Engineer: What is the target, and where is the site?

Analyst: It is a RelE/ParE family toxin from a type II toxin-antitoxin system of Sphingomonadaceae. The site spans two helices and a neighbouring strand.

Engineer: The target sequence is MRRVVWSERARADYLAAIRYFADDDPDAAERVGRAIHRTGEQLGEFSTGHPGRIIGTYEKSVQRFPYIIAYTLADNGRTVAILRVIHTSRDWREDESPG

The starting 91-residue minibinder is QKDFSYSLRAFLAVLREIKEEVKKRLPDISKKDIEDFEFAFVTVPASDEDPISKEELKSKVRKAVPSISDEDFDKLIDAFIQYIEEEQEKQ

Predicted structure:
Amino acid sequence: MRRVVWSERARADYLAAIRYFADDDPDAAERVGRAIHRTGEQLGEFSTGHPGRIIGTYEKSVQRFPYIIAYTLADNGRTVAILRVIHTSRDWREDESPG
Amino acid sequence: QKDFSYSLRAFLAVLREIKEEVKKRLPDISKKDIEDFEFAFVTVPASDEDPISKEELKSKVRKAVPSISDEDFDKLIDAFIQYIEEEQEKQ
Repeated sequence: MRRVVWSERARADYLAAIRYFADDDPDAAERVGRAIHRTGEQLGEFSTGHPGRIIGTYEKSVQRFPYIIAYTLADNGRTVAILRVIHTSRDWREDESPG
Repeated sequence: QKDFSYSLRAFLAVLREIKEEVKKRLPDISKKDIEDFEFAFVTVPASDEDPISKEELKSKVRKAVPSISDEDFDKLIDAFIQYIEEEQEKQ
């Protein structure tokens, strides 16, 4: 079992994702938030992501929602370091240029 | 003993409203520590479907933010719970 650590940027990504829904669809905000957090924490039990776009990273899709969790394995594979929570259609256009 | 739960809408409203109070009570706390606390708080399950005692919530959040002093932690956790309860009374 691996320890799961969420980076500062991943935490901000998480809050932005739930805030996106919170005013118009609070139930969706709850479901999205639980799905993202559960998906990230489950990587501690099973690192089931695929190699990511950046060498040395992995990506795991959040089931039923258009989000991906980007992470690395650190501390000789004992730690899952979650780097980003990415919306698959919106954030991919943004991420094509380093900012 | 008594169950506690809250909605994400109430939590997000509190994030906006509590900023001035945190600056008053905790003027030297870092932005990083505040953000770590907020994430730890919101990711502990405390919904109507999965309610939690205030003591268990405090214990889980305490463990997730070990760098925050006991004094600052006590001020933050008590303020957040108070603001959330007040926000939910407006319903």

Analyst: Every structure and binding outcome here is a computer prediction, not a measurement.

Engineer: If the starting design acquires T43Q, in helix 2, which way does binding move?

Analyst: Downward, by prediction. Thr43 packs against the target's Tyr14 and His37. Glutamine adds a hydrogen bond to His37 but leaves Tyr14, perhaps a poor trade.

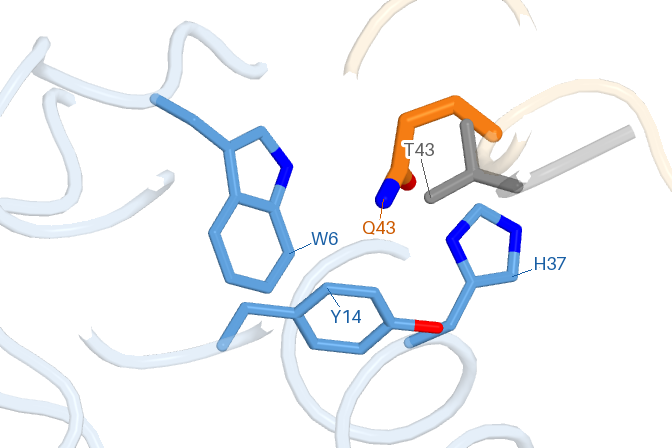
T43Q beside the target's Trp6, Tyr14 and His37, with the old side chain gray, the new one orange and target residues blue. Only one of the repeated predictions is pictured each time, with dashes for its possible hydrogen bonds; the text counts only contacts that most of the models share.

Engineer: Does L15F/E35Q/D36N make a better or a worse binder?

Analyst: A far better one, as modelled, and it becomes the current lead. In helix 1, Phe15 rests on the target's Arg19, which leucine only grazes. In helix 2, Gln35 removes a negative charge near the target's Glu8, hydrogen-bonds to its backbone and packs on its Ala12. Asn36 trades a salt bridge with the target's Arg11 for hydrogen bonds to both Glu8 and Arg11. The pose shifts, and binder Arg9 pairs with target Asp27. Relieved repulsion plausibly helps, but no edit can be credited alone.

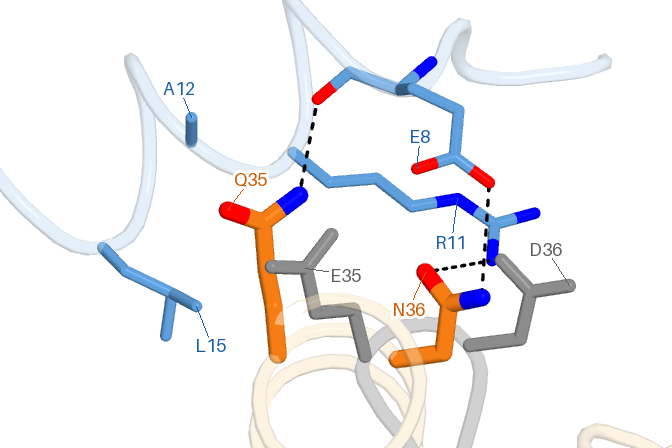
E35Q/D36N with the target's Glu8, Arg11, Ala12 and Leu15.

Engineer: On this background, is T43Q a poorer binder than the current lead?

Analyst: Yes, far poorer in the prediction. Gln43 again bonds to the target's His37 and abandons Tyr14, while binder Leu12 loses the target's Ala29 and Glu30.

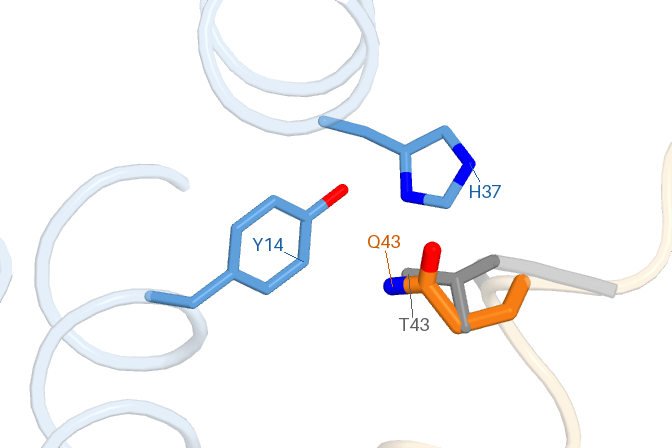
T43Q with the target's Tyr14 and His37.

Engineer: Would F39S, in helix 2, bind more weakly or more strongly?

Analyst: Much more weakly, the model expects, with no reliable pose. Phe39 lies against the target's Trp6, Arg11 and Tyr14, and a small, polar serine presumably cannot replace that broad ring.

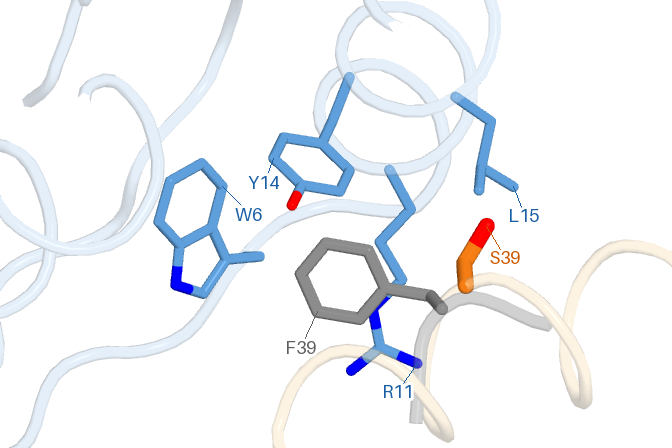
F39S, laid onto the earlier design's pose, with the target's Trp6, Arg11, Tyr14 and Leu15.

Engineer: Where does E38L, next door, take binding?

Analyst: Predicted binding falls. Glutamate and leucine both pack against the target's Leu15, so the contacts don't explain it.

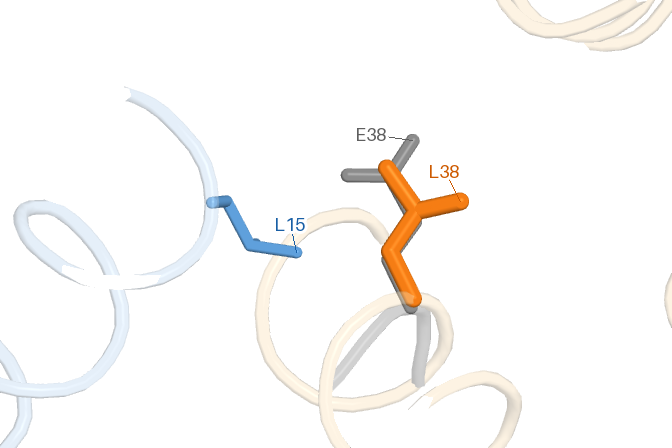
E38L with the target's Leu15.

Engineer: Is N36T/V42A/A46V, all in helix 2, better or worse?

Analyst: Worse, as computed. Thr36 lacks asparagine's hydrogen bonds to the target's Glu8 and Arg11, and Ala42 only brushes the target's Tyr14 and Ile18, where valine packs. Position 46 barely reaches target Arg34 either way. Either shortened reach could be responsible.

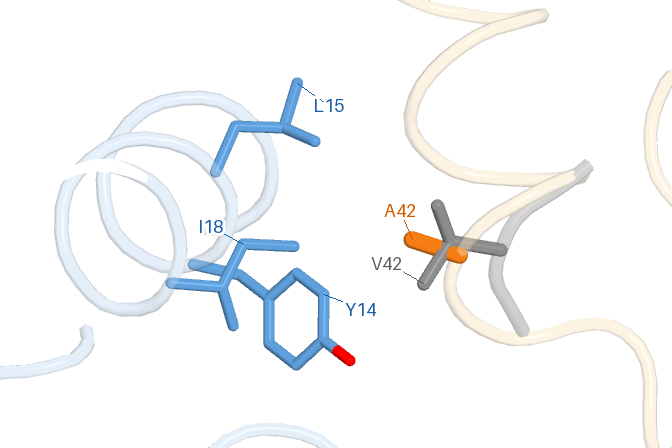
V42A with the target's Tyr14, Leu15 and Ile18.

Engineer: Is F39D/T43Y/D48R poorer than the current lead?

Analyst: Yes, predicted to be far poorer, with no dependable pose. Binder Asp48, in a loop, has no steady contact to lose. Given F39S, removing the Phe39 ring may be enough, though crowding by Tyr43 could contribute.

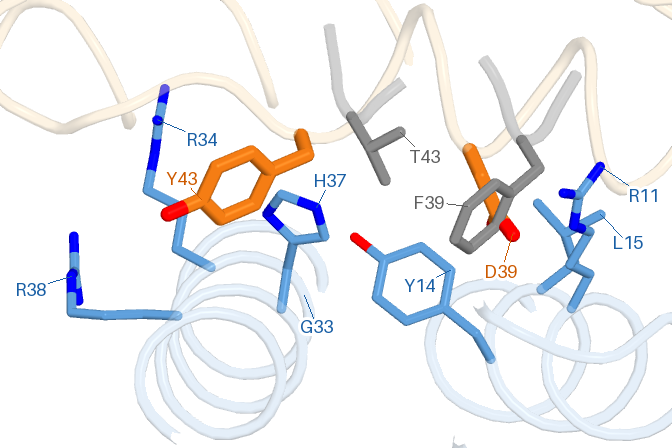
F39D/T43Y, laid onto the earlier design's pose, with the target's Arg11, Tyr14, Arg34 and His37.

Engineer: Would R9V, in helix 1, bind more weakly or more strongly?

Analyst: Much more weakly, by prediction. Valine finds the target's Pro26 and a backbone hydrogen bond with Glu30, but forfeits the salt bridge to Asp27. The binder's Leu12 and Phe15 lose packing too, suggesting that the charge pair helps seat this helix.

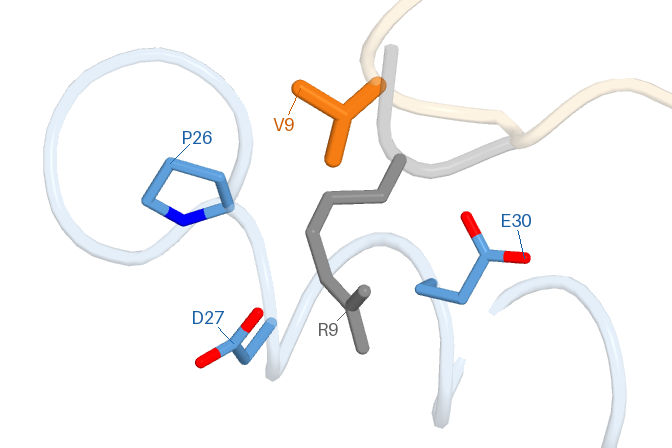
R9V with the target's Pro26, Asp27 and Glu30.

Engineer: If the current lead acquires N36K/E38W/V42L, which way does binding go?

Analyst: Sharply down in the model, which cannot place the binder confidently. All three side chains grow, possibly crowding helix 2's contact face, and lysine brings positive charge near the target's Arg11.

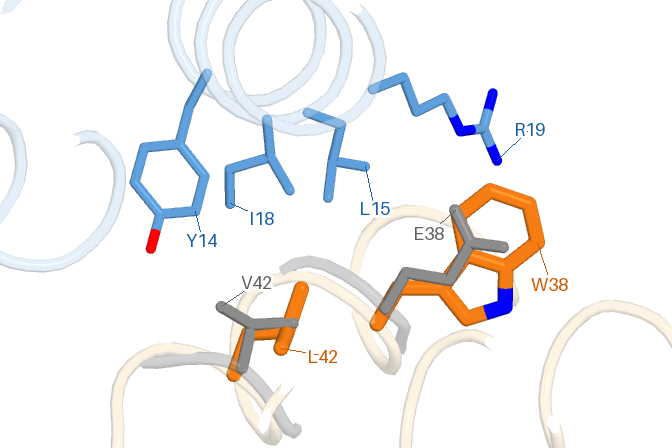
E38W/V42L with the target's Tyr14, Leu15, Ile18 and Arg19.

Engineer: Does L12I/F15Y/E38S make a better or a worse binder?

Analyst: A far worse one, as predicted, in a different pose. Ile12, in helix 1, swaps the target's Ala22 for Pro26. Tyr15 leaves the target's Arg19 for Ala22 and a hydrogen bond with Asp23, while Ser38 loses target Leu15. The new bond apparently cannot offset the rearrangement.

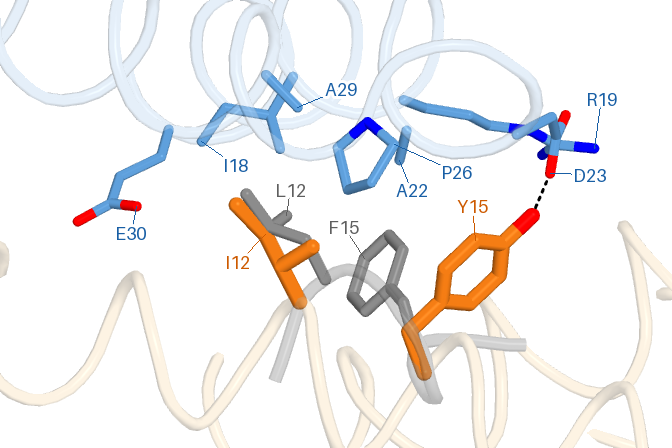
L12I/F15Y with the target's Ile18, Arg19, Ala22, Asp23 and Pro26.

Engineer: Is L12E/E38F/D48E a poorer binder?

Analyst: Yes, far poorer as computed, and no convincing pose emerges. Leu12 nestles among the target's Ile18, Ala22, Ala29 and Glu30. Glutamate would put charge on a mostly nonpolar patch beside another acid, a likely but unisolated cause.

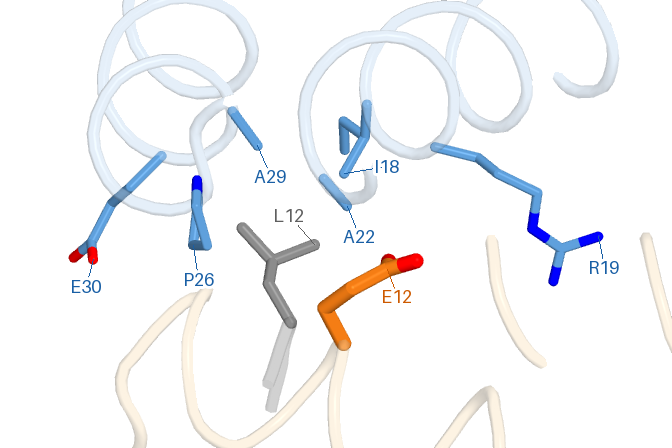
L12E with the target's Ile18, Ala22, Ala29 and Glu30.

Engineer: Would E38Q bind more weakly or more strongly?

Analyst: More weakly, the model expects. Glutamine still packs on the target's Leu15, but binder Leu12 loses target Ala29 and Glu30. Since E38L also fares worse, the negative charge may matter.

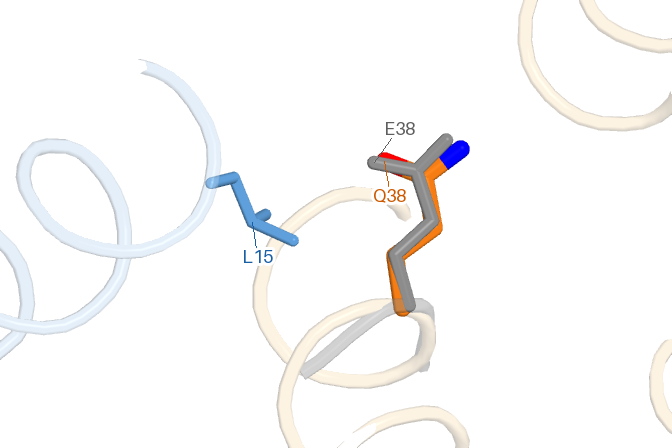
E38Q with the target's Leu15.

Engineer: Which way does R9M/F39Y/D48V move binding?

Analyst: Far downward, by prediction. Met9 loses the salt bridge to the target's Asp27. Tyr39 leaves the target's Trp6, Arg11 and Tyr14, only skimming Leu15, and position 48 stays unengaged. The pose shifts with two apparent anchors gone, so the hydroxyl alone cannot be blamed.

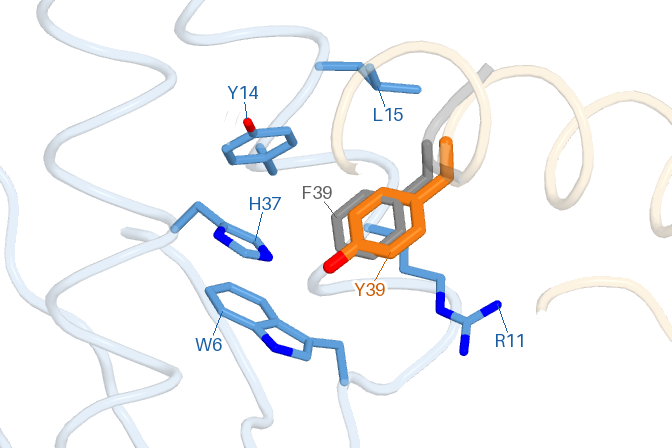
F39Y with the target's Trp6, Arg11, Tyr14, Leu15 and His37.

Engineer: Is L12F/E38R/S47R better or worse?

Analyst: Far worse as modelled, without a trustworthy pose. Phenylalanine may overfill Leu12's place, and the binder's Arg38 reverses a seemingly useful charge. Arg47, at the end of helix 2, replaces a serine that grazes the target's likewise positive Arg34.

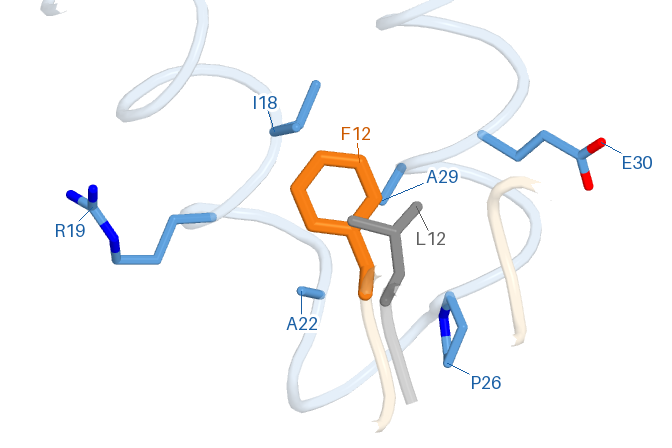
L12F, laid onto the earlier design's pose, with the target's Ile18, Ala22, Ala29 and Glu30.

Engineer: Is P45L, late in helix 2, poorer than the current lead?

Analyst: No, it is predicted to bind better, and becomes the current lead. Pro45 has no steady contact, whereas Leu45 and Ala46 both make backbone hydrogen bonds to the target's Arg34. Proline constrains a helix, so removing it may let the backbone settle there.

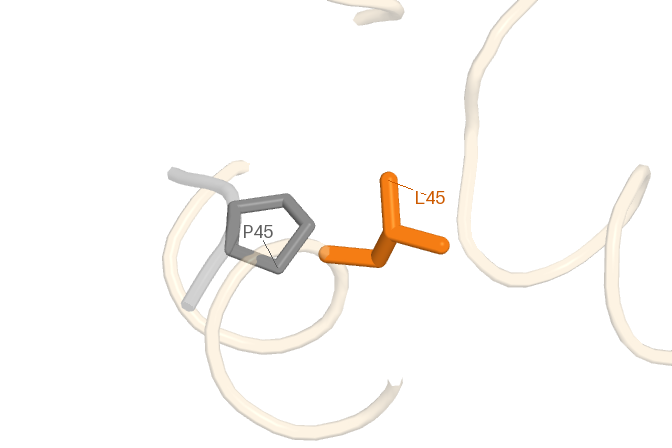
P45L, with no target residue close enough to be drawn.

Engineer: Would the neighbouring A46V bind more weakly or more strongly?

Analyst: More weakly, as computed. Valine keeps both contacts with the target's Arg34 and adds His37, but binder Leu8 stops packing on Arg34, and binder Arg16 on target Asp23. Other contacts form, so the cause is unclear.

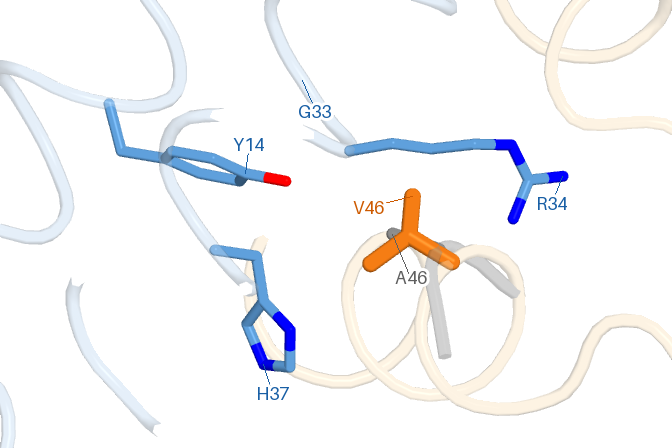
A46V with the target's Tyr14, Gly33, Arg34 and His37.

Engineer: If this lead acquires T43Q, where does binding go?

Analyst: Predicted binding stays about flat, so threonine remains. Here glutamine packs against and hydrogen-bonds to both the target's Tyr14 and His37. Keeping Tyr14 may be why it is now tolerated.

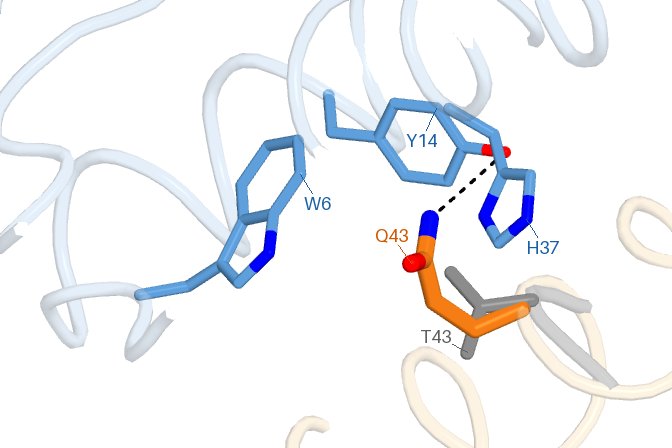
T43Q with the target's Trp6, Tyr14 and His37.

Engineer: Does R9H/F15L/E38G make a better or a worse binder?

Analyst: A far worse one by prediction, with no credible pose. In the current lead, Arg9 pairs with the target's Asp27 and Glu30, Glu38 pairs with its Arg19, and Phe15 covers its Leu15, Ile18 and Arg19. Removing both charges and the ring together probably leaves too little support.

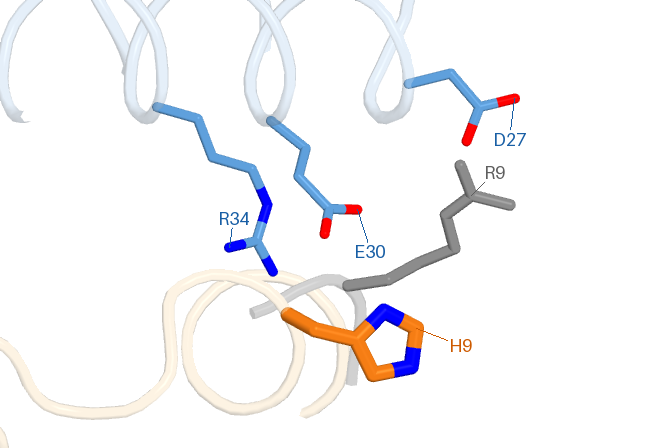
R9H with the target's Asp27, Glu30 and Arg34.

Engineer: Is T43M a poorer binder?

Analyst: No, an equivalent one as modelled, and it is not carried forward. Methionine keeps the target's Tyr14 and His37 and reaches Trp6, perhaps offset by binder Gln35 losing its hydrogen bond and Ala46 its packing.

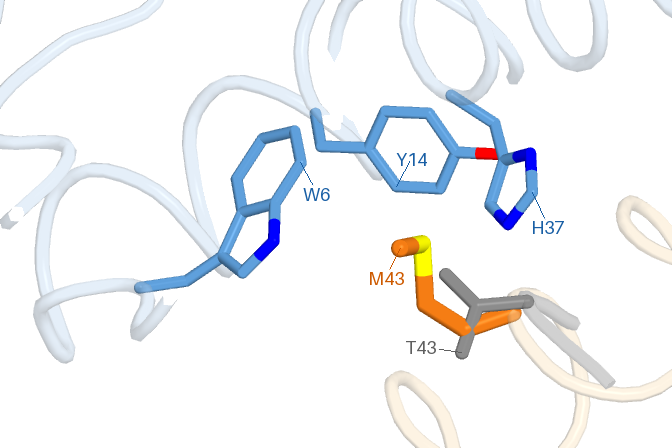
T43M with the target's Trp6, Tyr14 and His37.

Engineer: Which design is best overall?

Analyst: L15F/E35Q/D36N/P45L, predicted to bind far better than the start, with a confidently modelled interface. Its sequence is QKDFSYSLRAFLAVFREIKEEVKKRLPDISKKDIQNFEFAFVTVLASDEDPISKEELKSKVRKAVPSISDEDFDKLIDAFIQYIEEEQEKQ

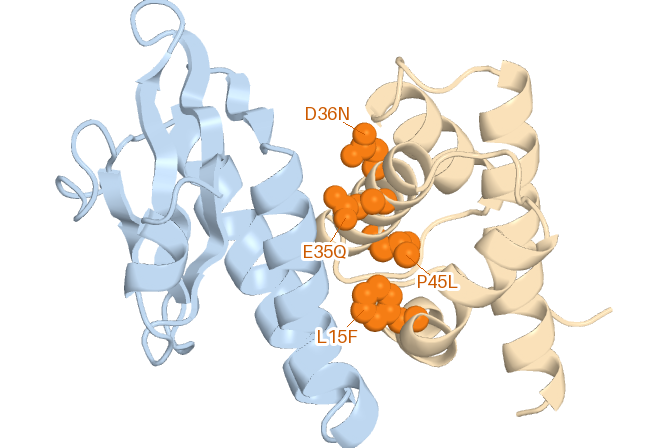
The whole final complex, target pale blue and binder pale orange, with side chains that differ from the start as orange spheres.

Engineer: What does this target want from a binder?

Analyst: On helix 1, the predictions favor Arg9 facing the target's Asp27 and Glu30, Leu12 against its Ala29 and Glu30, and Phe15 over its Leu15, Ile18 and Arg19. On helix 2, they favor neutral amides at 35 and 36 near the target's Glu8 and Arg11, Glu38 near its Arg19, and Phe39 against its Trp6, Arg11 and Tyr14, with Val42 alongside. The preferences at 12, 15, 35, 36 and 42 rest on combined edits.

Position 43 tolerates several side chains when contact with the target's Tyr14 survives. Near the target's Arg34, the predictions favor leucine over proline at 45 and a small alanine at 46. They argue against removing the charges at 9 and 38, losing the ring at 39, or trading established packing for an extra hydrogen bond.